# Editing a minibinder against a Halorhabdus TrmB-family regulator

The starting design is a 90-residue minibinder that lays its first, third and fifth helices against a largely helical patch of its target, an archaeal sugar-specific transcriptional regulator of the TrmB family from Halorhabdus. All structures and binding effects described here are computed, not measured.

Target sequence: MAQPIQEMVVTETTADRALERVFGLNTSEQAVYRELLEAEGPLSAEELTGKVDCALATAYRYLDTLAEHGLVEEVARPSAAQQPAVYEATDPDEVADHMEDCVERAYRHFSSKIDSFGVEDSACPPLDPTDS

Starting binder sequence: SSRDEEELEELLENNPNGEEVKRIVERIFKKYGIYDPELQEDIIYFVLRFGGDPEKVVEEAIEEYMEAKLSSNGPPSHDYLIRLVIERLR

On binder helix 1, R3 forms a salt bridge with target E29, while D4 and E7 pair with target R61. On helix 3, D42 and Y45 also meet target R61, F46 rests on target A57 and Y60, and R49 pairs with target D64 and E68. On helix 5, D79, R83 and I86 meet target L56, E46 and Y60, respectively.

1. Does the variant with R3→Q and F46→W hold the target more tightly? Seemingly not; its predicted grip is far looser. Glutamine lacks the charge that pairs R3 with target E29, and tryptophan brings a larger ring to target A57 and Y60. No reliable binding arrangement emerges, and the two effects cannot be separated here.

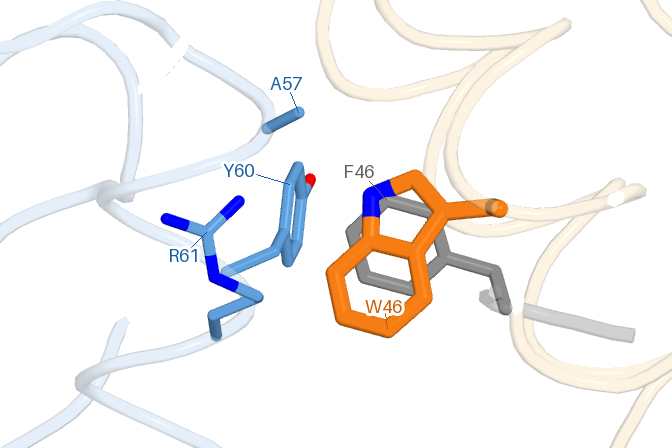
F46→W near target A57, Y60 and R61, with the old side chain in gray, the new one in orange and target residues in blue. Throughout, dashed lines are the polar contacts of just the one model drawn; the description keeps to bonds found in a majority of the models.

2. How does binding shift, if at all, with F46→W alone? It shifts sharply downward in the prediction, again with no dependable placement. This edit suffices to upset the complex, perhaps because the double ring cannot fit where phenylalanine lies against target A57 and Y60.

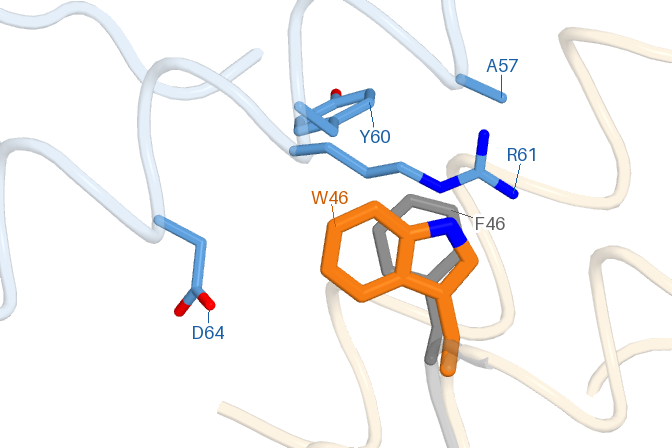
F46→W beside target A57, Y60, R61 and D64.

3. Can we make F46→Y and I86→F without losing binding? No, predicted binding drops steeply, and the binder's position becomes uncertain. Both original side chains lean on target Y60. An added hydroxyl at 46 and a ring at 86 may crowd that shared surface, though either edit could be responsible.

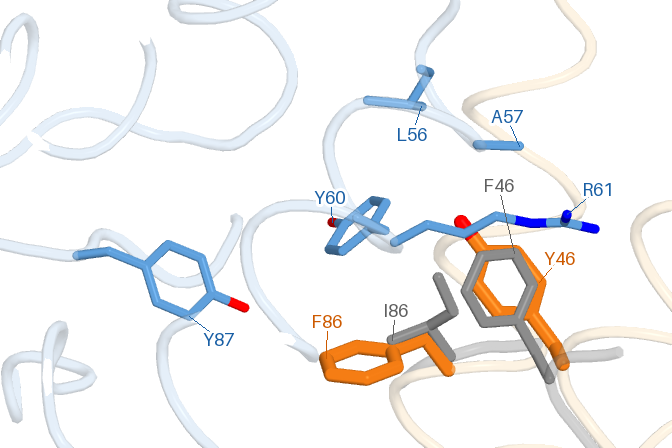
F46→Y and I86→F laid onto the earlier pose, with target L56, A57, Y60, R61 and Y87.

4. In the model, do D79→L and E87→L tighten or loosen the complex? They loosen it greatly. On helix 5, D79 sits against target L56, while E87 has no lasting partner. Leucine might seem a natural match for that nonpolar neighbor, but the variant finds no convincing fit, leaving no new contacts to explain the loss.

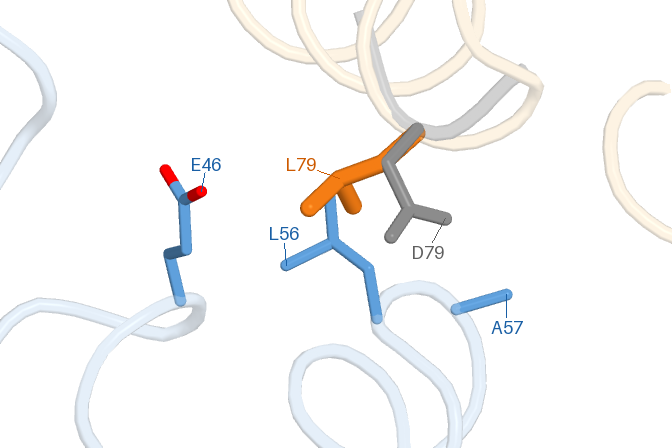
D79→L laid onto the earlier pose, near target E46, L56 and A57.

5. Is binding worse or better with D79→S and E87→N? Far worse, as computed, with no trustworthy placement. Polar replacements fare as badly as nonpolar ones. Aspartate may suit the spot beside target L56 particularly well, but both variants also remove binder E87. The starting design remains the incumbent.

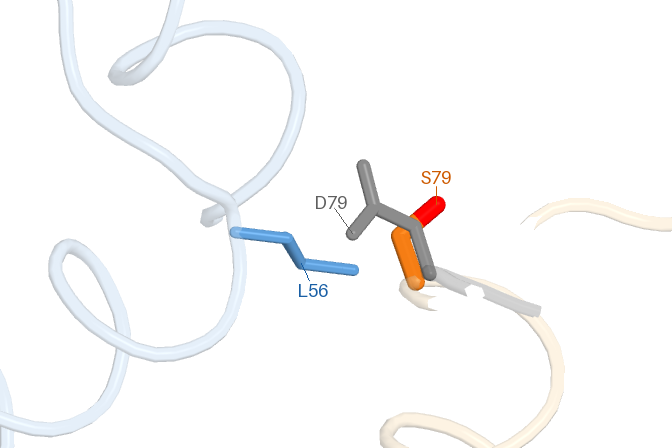
D79→S laid onto the earlier pose, beside target L56.

6. Does the variant with R49→K and F50→R grip the target more firmly? Seemingly yes; predicted binding improves. On helix 3, lysine 49 still lies against target D64 and pairs with target E68. The salt bridge to target D64 passes to arginine 50, which also hydrogen-bonds to target Y87, whereas phenylalanine only grazed that aspartate. Giving each acid its own positive partner plausibly helps, and this variant becomes the incumbent.

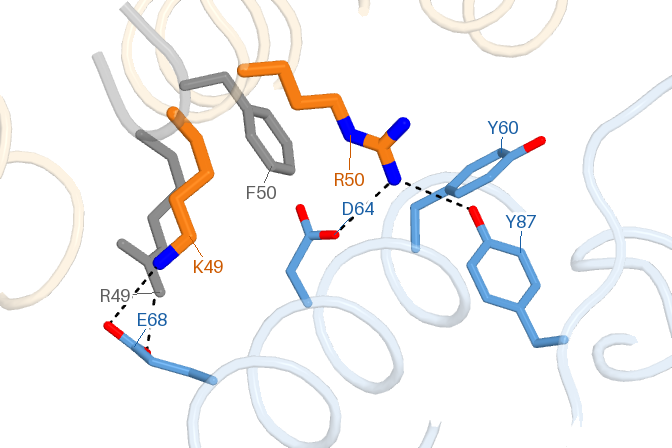
R49→K and F50→R with target Y60, D64, E68 and Y87.

7. Which way does binding move with R50→E? Far downward, by prediction. The links to target D64 and Y87 vanish, glutamate finds no stable partner, and the binder sits differently. A negative charge facing target D64 is probably repelled.

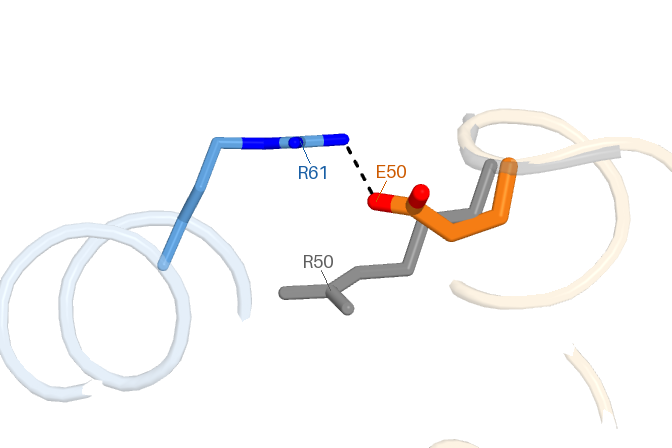
R50→E near target R61, with the old binder laid onto the new pose.

8. Can we introduce K49→Y and D79→W and keep binding intact? No, it is expected to fall heavily. Tyrosine cannot replace lysine's salt bridge to target E68, and tryptophan is much bulkier than D79, which in the incumbent hydrogen-bonds to the backbone of target L56. With no credible arrangement to inspect, either edit may be at fault.

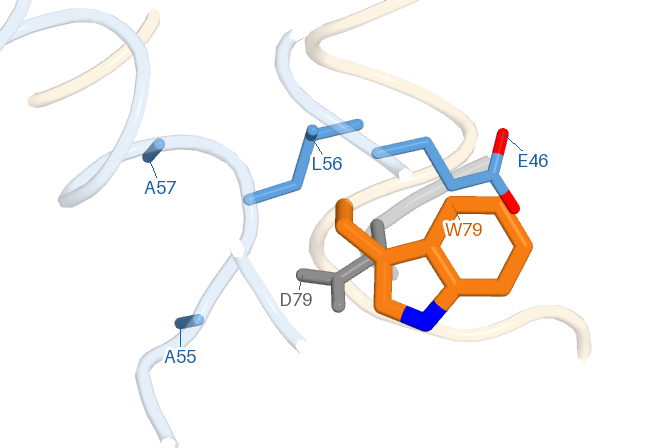
D79→W laid onto the earlier pose, near target E46, A55, L56 and A57.

9. Do E41→T and R50→Q tighten or loosen the modelled complex? They loosen it. Position 41 on helix 3 only brushes target R61 before and after, while glutamine 50 loses arginine's bonds to target D64 and Y87. That makes the edit at 50 the likelier cause.

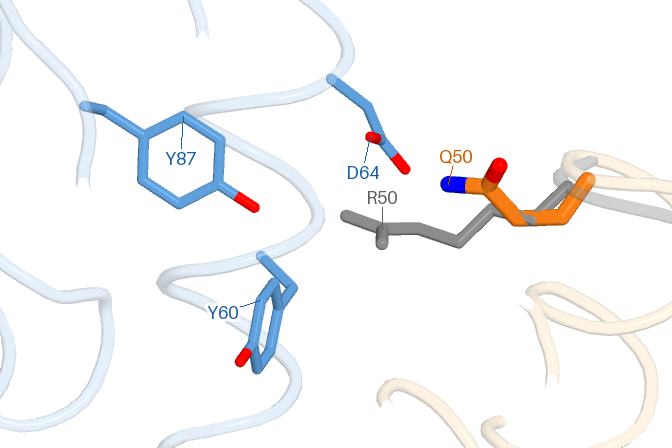
R50→Q with target Y60, D64 and Y87.

10. Is binding better or worse with F46→L? Much worse, in the prediction, and the binder has no clear seat. The incumbent's phenylalanine spans target A57, Y60 and R61. Leucine is also nonpolar, but its shorter, branched shape may cover that surface poorly.

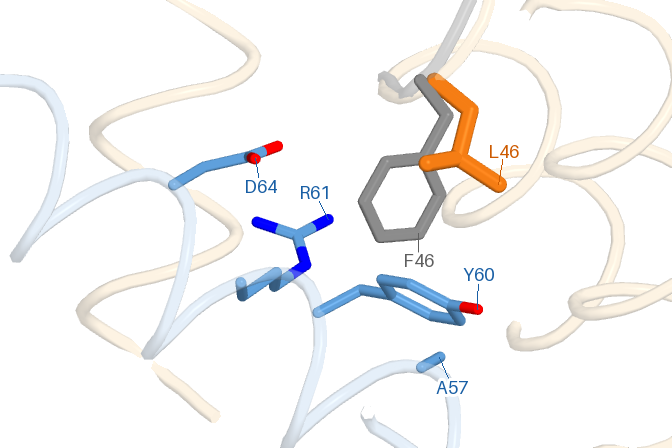
F46→L laid onto the earlier pose, with target A57, Y60, R61 and D64.

11. Does the variant with Y45→N and R83→K hold on more tightly? Seemingly not; its computed grip weakens greatly and its placement is unreliable. Binder Y45 lies against target R61, whereas R83 only skims target E46 and L56 in the incumbent. Losing the ring may matter more than exchanging positive side chains, though neither edit is tested alone.

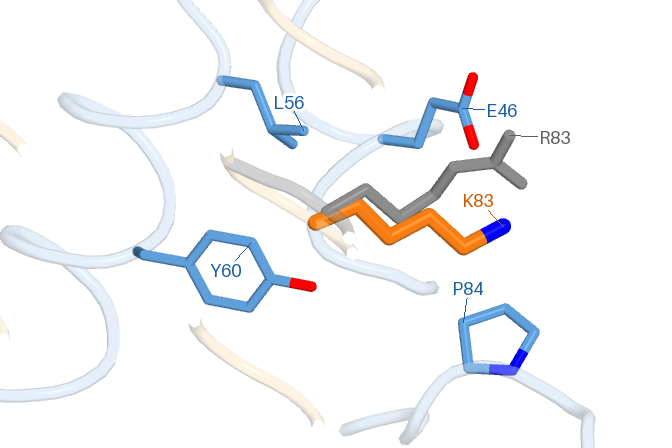
R83→K with target E46, L56, Y60 and P84.

12. How does binding respond to E41→Y and Y45→E? It is predicted to fall sharply, with no well-defined complex. A tyrosine at 41, on the fringe of target R61, apparently cannot stand in for the one at 45. Nor does offering that arginine a glutamate rescue the variant, which suggests that the ring's packing counts.

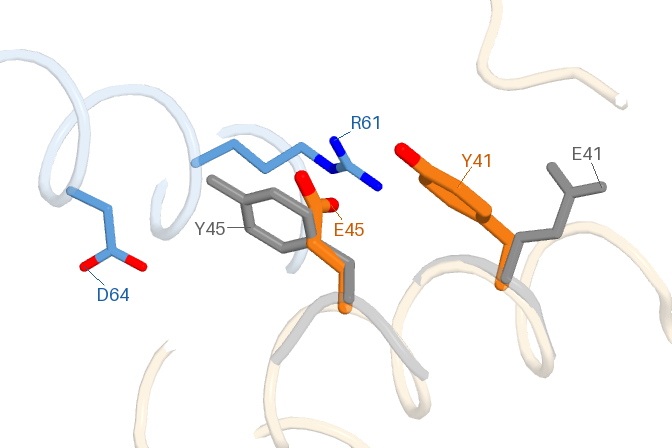
Y45→E and E41→Y laid onto the earlier pose, with target R61 and D64.

13. Can we make E7→Q and E41→N without sacrificing binding? Yes, predicted binding improves greatly. On helix 1, position 7 trades a salt bridge with target R61 for hydrogen bonds to target R61 and T65, and binder D4 gains a backbone hydrogen bond to that arginine. Position 41 stays marginal. The contacts point to Q7, which may also ease repulsion from target E29, a neighbor of E7 in the starting design, but its effect is not isolated. Both edits pass into the new incumbent.

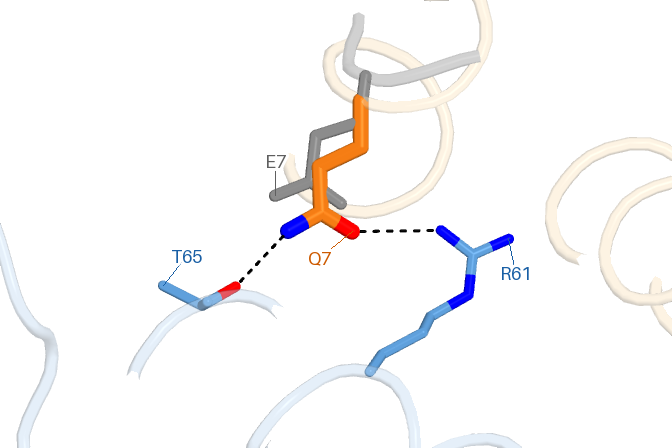
E7→Q with target R61 and T65.

14. In the model, do N41→E and R50→F make the complex tighter or looser? Looser. Position 41 still hardly reaches target R61, and phenylalanine gives up arginine's salt bridge to target D64. Binder K49 picks up that acid and binder R90 pairs with target E74, but these gains apparently fall short.

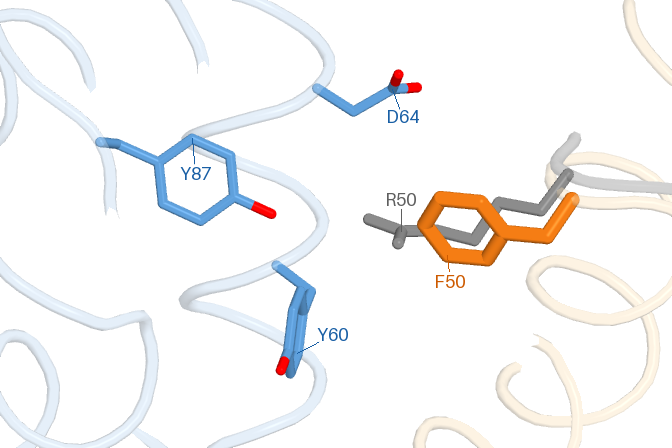
R50→F with target Y60, D64 and Y87.

15. Is binding worse or better with F46→M? Better, as predicted, and this variant becomes the incumbent. Methionine keeps the packing against target A57 and Y60 but not R61, so the contacts alone do not explain the gain. Its flexible, unbranched chain may settle in more easily than a rigid ring or a branched leucine.

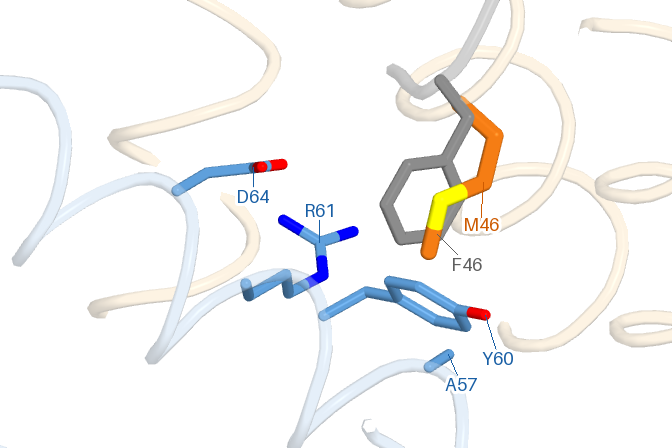
F46→M with target A57, Y60, R61 and D64.

16. Does the variant with R50→N and R83→W take a firmer hold? Seemingly not; its predicted grip is far weaker. The incumbent's arginines pair with target D64 and E46, respectively. Asparagine makes no lasting contact, tryptophan merely grazes target E46 and L56, and binder D4 loses its salt bridge to target R61. The missing charge pairs probably share the blame, and the incumbent stays.

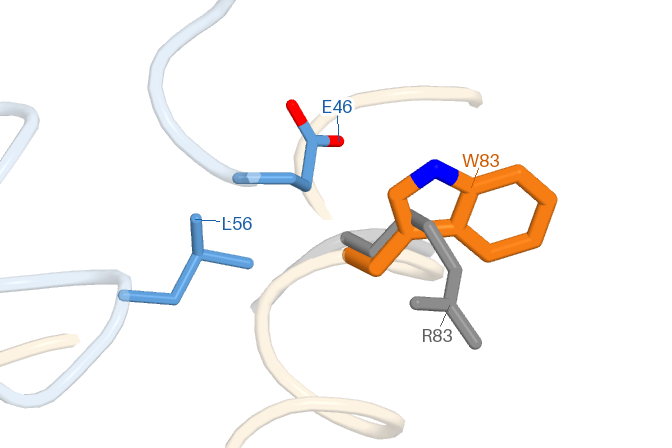
R83→W with target E46 and L56.

The best design overall carries E7→Q, E41→N, F46→M, R49→K and F50→R. It is predicted to bind far better than the start, with a confidently modelled interface.

Final binder sequence: SSRDEEQLEELLENNPNGEEVKRIVERIFKKYGIYDPELQNDIIYMVLKRGGDPEKVVEEAIEEYMEAKLSSNGPPSHDYLIRLVIERLR

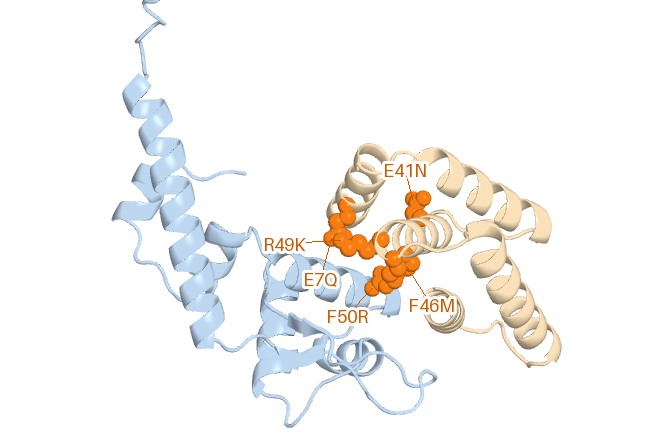
The whole final complex, with the target in pale blue, the binder in pale orange and side chains that differ from the start as orange spheres.

The predictions favor a binder that surrounds target R61 with acids at 4 and 42, a tyrosine at 45 and a neutral hydrogen-bonding glutamine at 7. Target L56, A57 and Y60 take nonpolar packing from binder M46, I82 and I86, with D79 bonding to the backbone of target L56. The target's acids call for positive partners: binder R3, K49, R50 and R83 meet target E29, E68, D64 and E46, respectively.

The clearest things to avoid, by these predictions, are tryptophan or leucine at binder position 46 and an acid at 50. Paired edits also argue, less directly, against a neutral residue at 50, removing Y45 or replacing D79.